# Designing a nanobody against a bacterial DUF3795 domain-containing protein

Target, a bacterial DUF3795 domain-containing protein: MADIIPLDDKLETSREKKASLRRKQKAVAVRRVVQCTNCNLKCEKCGTQVEPGAGCTQERCPHSRIPYRFCEACEEEYLDYIERIQGRGDPDCYWHNEEWIDAWRKWIDYQGSIDRYVKSKEFLRLIQEFKQP

Starting nanobody, numbered sequentially along the chain: QVQLQESGGGLVQAGGSLRLSCAASGSISDFFSVGWYRQAPGKQRELVAHSSVRRSPKYADSVKGRFTISRDNAKNTVYLQMNSLKPEDTAVYYCNALEFRGGDDIEQYWGQGTQVTVSS

This is the structural model for those sequences.
Amino acid sequence: MADIIPLDDKLETSREKKASLRRKQKAVAVRRVVQCTNCNLKCEKCGTQVEPGAGCTQERCPHSRIPYRFCEACEEEYLDYIERIQGRGDPDCYWHNEEWIDAWRKWIDYQGSIDRYVKSKEFLRLIQEFKQP
Amino acid sequence: QVQLQESGGGLVQAGGSLRLSCAASGSISDFFSVGWYRQAPGKQRELVAHSSVRRSPKYADSVKGRFTISRDNAKNTVYLQMNSLKPEDTAVYYCNALEFRGGDDIEQYWGQGTQVTVSS
């Protein structure tokens, strides 16, 4: 019993360890995209905690249409970025130069790519498989 | 689609006042920016005033202290109060609104314009 059980236990333990590693791998892959359990409480750009409804608590609030959840500082930057691509940014913010604009554009492009990925067939399958051990 | 319609223009003597109105067919609370532009004959359209979310209103230097932009969300109307008018303020005034479409895509809406004429 014990002599054969150690060998059989090693084979079952190896399969169990591989399955556990795969589940951990799936969890990591999901978390890298979804970011965190409390994503509704964190700025999408810098990760700073945001207060629910800070500056707007109703569906008719003007910034409720902003496509990202930002802390106050990142929201101000995003809005200045938008104004600059409209040709009317804050002229006193000299550090909001061409390179700064390019960085914001690329961040927005990346968010679009992530949105497409989380809606992809393969990612939705990953979510289903992660929920079912 | 949102439509914008200006009103309140007309002929006024220098030193006088006018209030322009811009009625929106949709909710103005959906715009991240509303504003007024003007274009005098033979000149380029220039920004007069705009109000963006979370920012103080901004004004062209030529109108600071004389013009005030405001909104009334209940009436879906944007206003431009113009005081101490000068002949140089003579122009067609246009209402403008900007709405997010996603990411950094912006939808622009323009009114047809209202004439303001300031006589000396």

All structures and binding outcomes here were predicted by computer, and none was measured.

1. Phe32 in the nanobody's CDR1 was mutated to Tyr, and the modelled interface improved. Phenylalanine had rested against target Ile82. Tyrosine kept that contact, reached target Leu79 and Glu83, and formed a hydrogen bond with Glu83. Its hydroxyl probably suited this helical surface, where an acid lies beside hydrophobic residues. Although hydrogen bonds from binder Tyr37 to target Arg88 and binder Gln108 to target Gln86 were lost, the variant became the parent sequence.

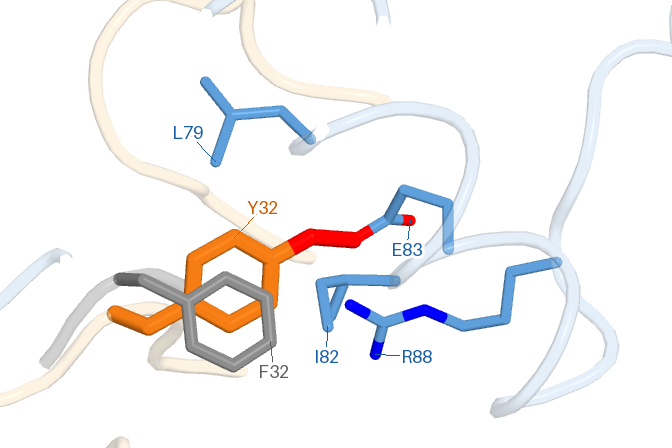
Phe32 to Tyr near target Leu79, Ile82, Glu83 and Arg88, with the old side chain in gray, the new one in orange and target residues in blue. Here and below, any dashes link polar atoms that lie close in one sampled model; some don't hold up in repeat predictions, and the text doesn't count them.

2. Mutating Leu98 to Ile and Gly103 to Asp, both in CDR3, made the modelled interface deteriorate sharply. Leu98 had only grazed target Gln86 and Arg88, while Gly103 had made a backbone hydrogen bond to target Tyr78. The variant could not be placed reliably on the target, so its contacts offered no explanation, and neither mutation could be blamed alone. Both were discarded.

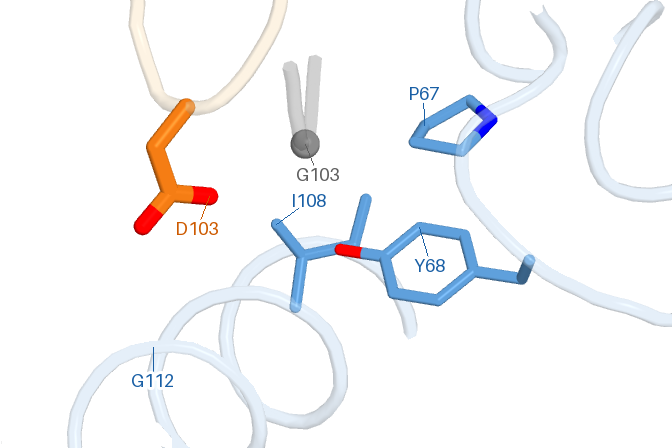
Gly103 to Asp, laid onto the earlier design's pose, near target Pro67, Tyr68, Ile108 and Gly112.

3. With Tyr32 changed to Leu and CDR2 Arg55 to Tyr, the modelled interface deteriorated greatly. No dependable binding arrangement was predicted. Leucine could not reproduce the hydrogen bond from Tyr32 to target Glu83. Arg55 had bonded to the backbone of target Glu76 and lain against Leu79 and Asp80, so removing its positive charge from this acidic patch may also have been costly. The parent sequence was retained.

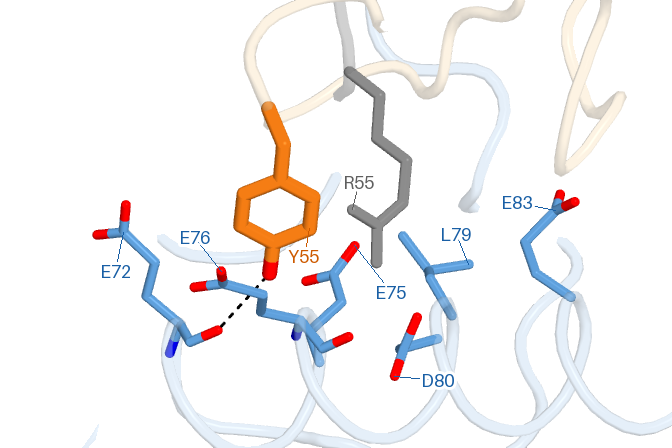
Arg55 to Tyr near target Glu75, Glu76, Leu79, Asp80 and Glu83.

4. Ser29 to Glu, in CDR1, left the modelled interface essentially unchanged. Serine had formed a hydrogen bond with target His63, whereas glutamate only brushed Pro62, His63 and Ser64. Binder Val53 gained contact with target His63, and binder Gln108 recovered its bond to target Gln86, perhaps offsetting the loss. The mutation was not kept.

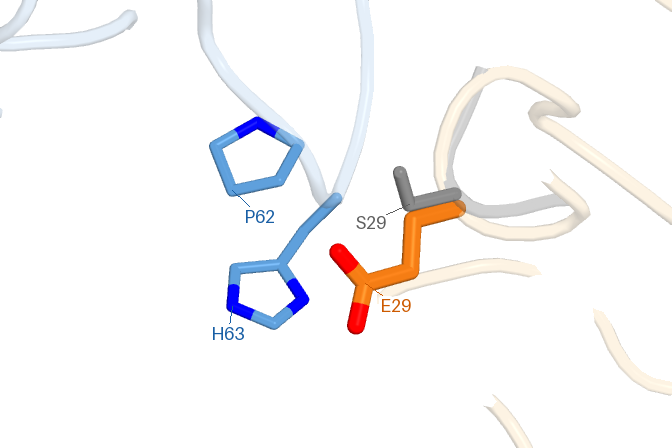
Ser29 to Glu beside target Pro62 and His63.

5. The modelled interface deteriorated when Arg54 in CDR2 was mutated to Val and Glu99 in CDR3 to Ser. Valine preserved contact with target Leu79 but gave up arginine's salt bridge to Glu75. Serine made no consistent contact where Glu99 had paired with target Arg65. Binder Ser33 and His50 also lost their contacts with target Arg88. The loss of complementary charges was a plausible cause, though the mutations were not tested separately. Neither was adopted.

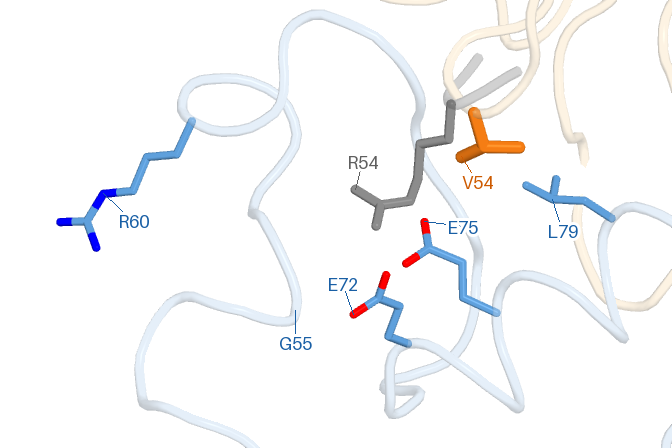
Arg54 to Val near target Arg60, Glu72, Glu75 and Leu79.

6. A single CDR3 mutation, Asp104 to Arg, caused a large deterioration in the modelled interface. Aspartate had formed a hydrogen bond with target Tyr81 while nestling against Tyr81, Ile85 and Ile108. With arginine, the nanobody's position became uncertain. This suggested that the site suited a short hydrogen-bond acceptor better than a long, positive side chain, although size and charge could not be told apart. Asp104 stayed.

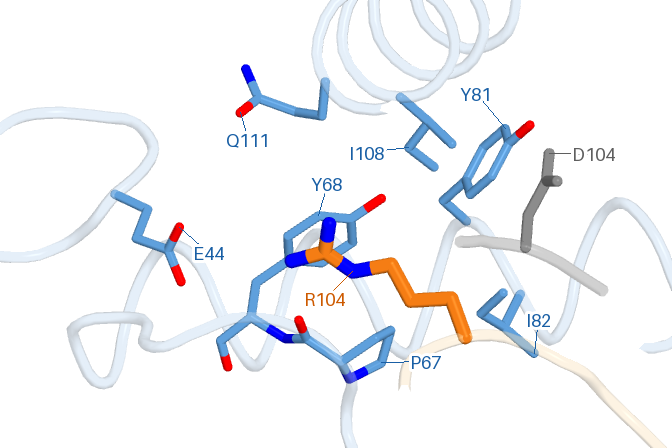
Asp104 to Arg, laid onto the earlier design's pose, near target Tyr68, Tyr81, Ile82 and Ile108.

7. His50 to Glu and Arg55 to Lys were combined in CDR2, and the modelled interface deteriorated severely. No reliable complex emerged. His50 had lain against target Arg88, so an acid might have seemed a natural partner there. Lysine preserved the charge at binder position 55 but lacked the broad guanidinium group, which may have mattered near target Glu76 and Asp80. Either mutation could have been responsible, and both were dropped.

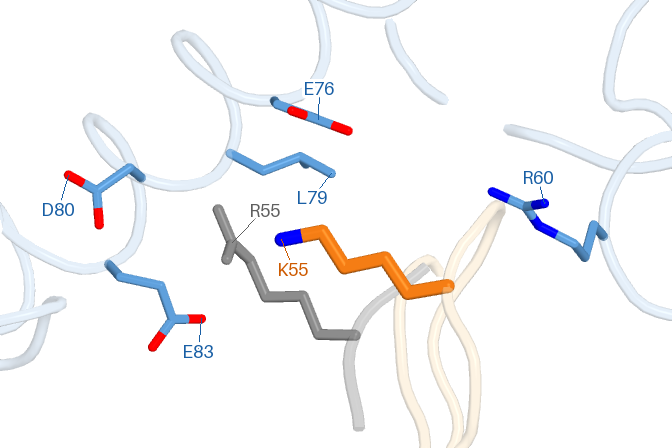
Arg55 to Lys near target Glu76, Leu79, Asp80 and Glu83.

8. Leu98 to Glu together with Phe100 to Ile, both in CDR3, improved the modelled interface. Glu98 turned a marginal contact into a salt bridge with target Arg88. The smaller Ile100 kept contact with target Tyr78 and gained Pro67, while giving up Arg65, Ile66 and Ile82. Binder His50 and Lys58 gained hydrogen bonds to target Arg88, the latter to its backbone, and binder Ser33 lost one. Better pairing around Arg88 may have helped, but neither mutation was isolated. Both entered the parent sequence.

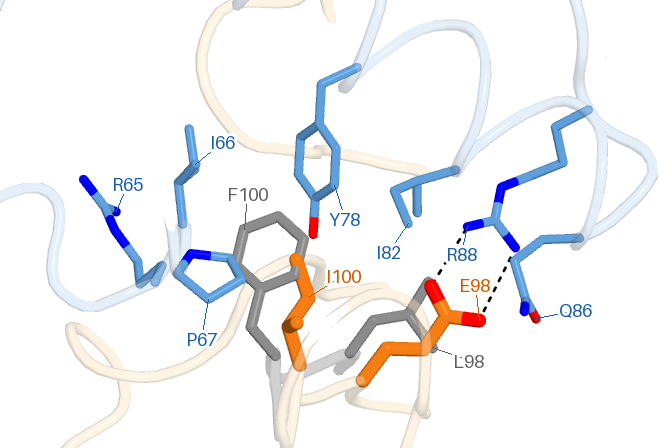
Phe100 to Ile and Leu98 to Glu near target Arg65, Pro67, Tyr78, Ile82 and Arg88.

9. When Gly103 alone was mutated to Ile, the modelled interface deteriorated drastically. The parent's backbone hydrogen bond to target Tyr78 gave way to a complex too uncertain to interpret. Glycine takes little room and permits unusual backbone angles, so bulky, β-branched isoleucine may have hindered the loop's approach to the target. Glycine was retained.

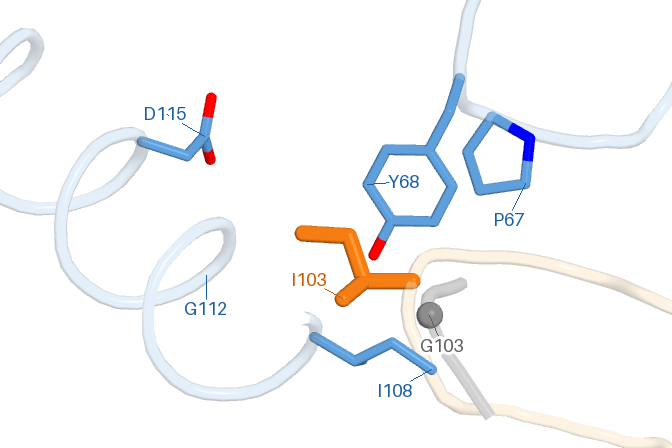
Gly103 to Ile near target Pro67, Tyr68, Ile108 and Gly112.

10. The CDR3 mutations Ile100 to Glu and Gly103 to Asn produced a steep deterioration in the modelled interface. The variant had no trustworthy placement. Glutamate put a charge where isoleucine had met the largely nonpolar surfaces of target Pro67 and Tyr78, and asparagine added bulk at the backbone contact with Tyr78. Either could have been disruptive, and the parent sequence stood.

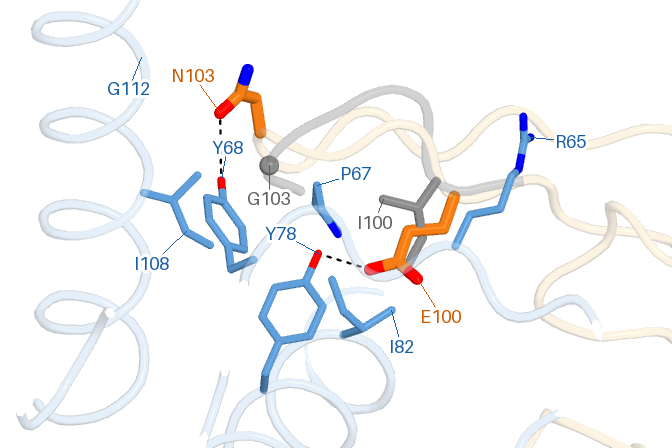
Ile100 to Glu and Gly103 to Asn near target Pro67, Tyr68, Tyr78 and Ile108.

11. Changing Asp30 to Gly and Phe31 to Leu in CDR1 made little difference to the modelled interface. The old residues had only skimmed the target loop at Ser64 and Arg65, and the new ones made similarly faint contact at His63 and Arg65. Binder Val53 gained contact with target Leu79. Positions 30 and 31 appeared peripheral, and the mutations were set aside.

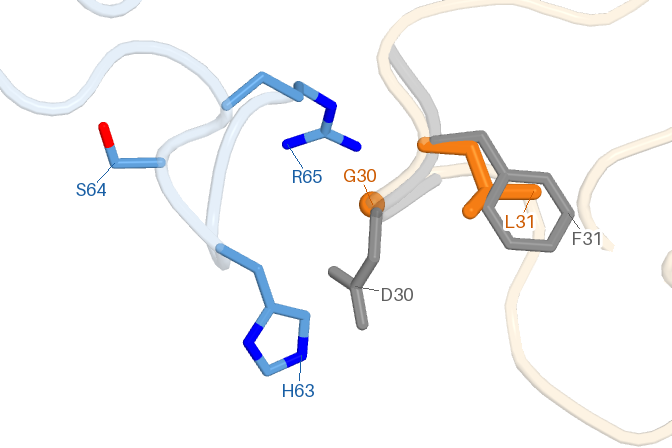
Asp30 to Gly and Phe31 to Leu beside target His63, Ser64 and Arg65.

12. The modelled interface held roughly steady after mutation of Tyr32 to Val and CDR3 Gly102 to Phe. Valine lost tyrosine's contacts with target Ile82 and Glu83 and only grazed Leu79. Phe102, like glycine, scarcely reached target Pro67. Neighbouring residues may have compensated, since binder Val53 met target Leu79 and binder Arg54 gained a salt bridge to target Glu76. Neither mutation was carried forward.

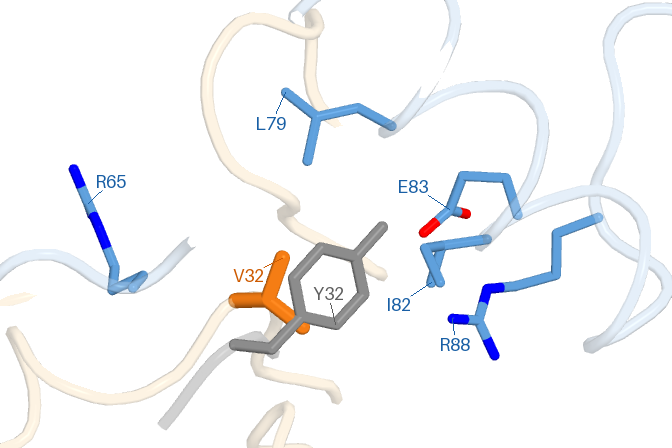
Tyr32 to Val near target Leu79, Ile82, Glu83 and Arg88.

13. Tyr32 to Leu, paired with Gly103 to Leu, made the modelled interface deteriorate greatly. The prediction settled on no convincing arrangement. The mutations removed the hydroxyl-bearing ring beside target Glu83 and added bulk at the backbone bond to target Tyr78. Trials 9 and 12 made position 103 the stronger suspect, though leucine at 32 was never tested alone. Both mutations were rejected.

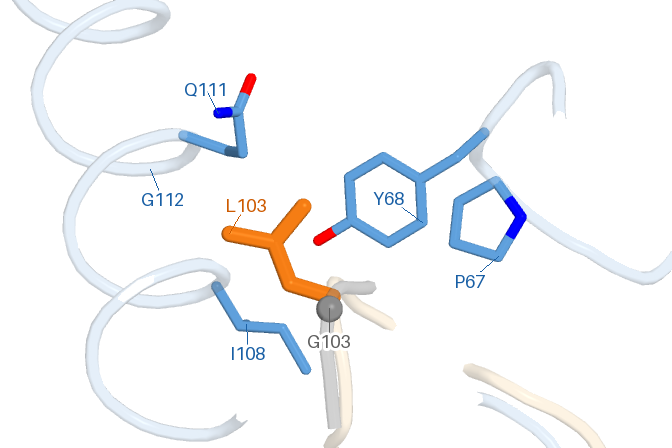
Gly103 to Leu near target Pro67, Tyr68, Ile108 and Gln111.

14. Ser52 in CDR2 and Ile106 in CDR3 were each mutated to Val, and the modelled interface improved. Val52 touched target Glu83 as lightly as serine had, and Val106 kept isoleucine's contacts with target Ile82 and Gln86. Elsewhere, binder Arg54 lost contact with target Leu79, binder Lys58 lost its bond to target Arg88, and binder Glu98 lay near the like charge of target Glu83. These contacts did not explain the gain. The double mutant became the parent sequence.

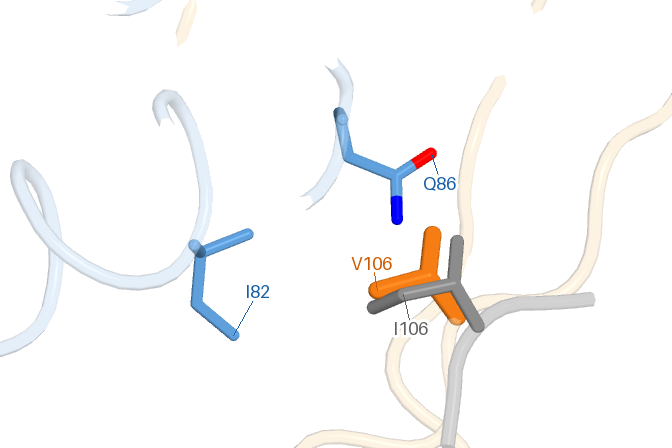
Ile106 to Val beside target Ile82 and Gln86.

15. With Gly103 mutated to Leu and Gln108 to Ser in CDR3, the modelled interface deteriorated. Leu103 kept the backbone bond to target Tyr78 and added contacts with target Tyr68 and Ile108, so a side chain could fit here in this background. However, binder Asp104 lost contact with target Ile85, and binder Val106 with target Ile82, hinting at a displaced loop. The shorter Ser108 also lost glutamine's hydrogen bond to target Gln86. Either mutation may have contributed, and neither was kept.

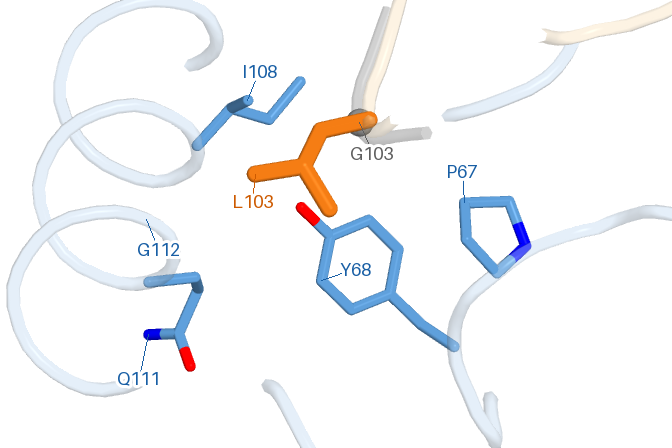
Gly103 to Leu near target Pro67, Tyr68, Ile108 and Gly112.

16. Tyr32 to Val on its own left the modelled interface about the same. Valine gave up the hydrogen bond to target Glu83 and merely brushed Arg65 and Leu79. Binder His50 and Val52 engaged target Glu83, and binder Val53 met target Leu79, although binder Arg55 lost its bond to the backbone of target Glu76. CDR2 thus appeared able to cover for tyrosine in this background. The parent sequence kept Tyr32.

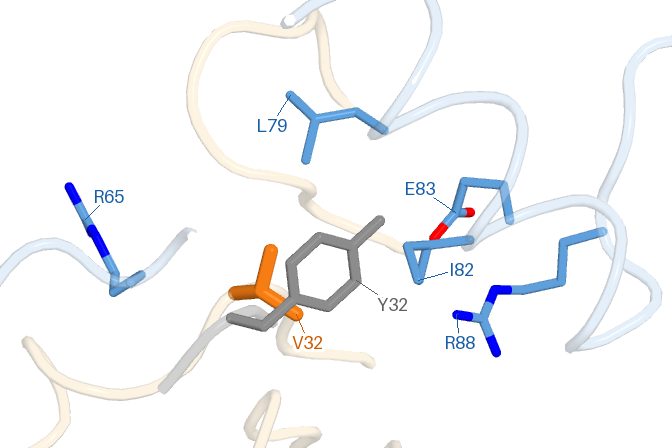
Tyr32 to Val near target Arg65, Leu79, Ile82 and Glu83.

The best design came from trial 14 and carried Phe32 to Tyr, Ser52 to Val, Leu98 to Glu, Phe100 to Ile and Ile106 to Val. Its modelled interface was greatly improved over the start, although it was predicted with only moderate confidence.

Final nanobody: QVQLQESGGGLVQAGGSLRLSCAASGSISDFYSVGWYRQAPGKQRELVAHSVVRRSPKYADSVKGRFTISRDNAKNTVYLQMNSLKPEDTAVYYCNAEEIRGGDDVEQYWGQGTQVTVSS

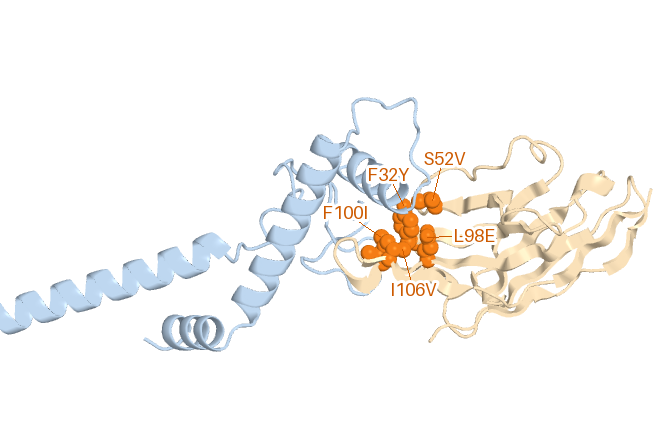
The whole final complex, with the target in pale blue, the nanobody in pale orange and side chains that differ from the start as orange spheres.

Against this target, the predictions favored complementary charges around a partly hydrophobic helical face. Binder Arg54 and Arg55 paired with target Glu75, Glu76 and Asp80, while binder Glu98 and His50 engaged target Arg88. Modest hydrophobic side chains suited binder position 100, against target Pro67 and Tyr78, and position 106, against target Ile82 and Gln86. Tyrosine at binder position 32 was preferred to phenylalanine beside target Leu79, Ile82 and Glu83, though valine served about as well as tyrosine in later designs.

In CDR3, the predictions favored keeping Gly103 for its backbone bond to target Tyr78, Asp104 as a short acceptor for target Tyr81, and possibly Gln108 for its reach to target Gln86. The clearest mutations to avoid were Gly103 to Ile and Asp104 to Arg, each strongly unfavorable alone. Every other variant that replaced Gly103, Arg54 or Arg55 also deteriorated, although each carried a second mutation. Binder positions 29 to 31 and 102 tolerated the changes tried, with no predicted gain in binding.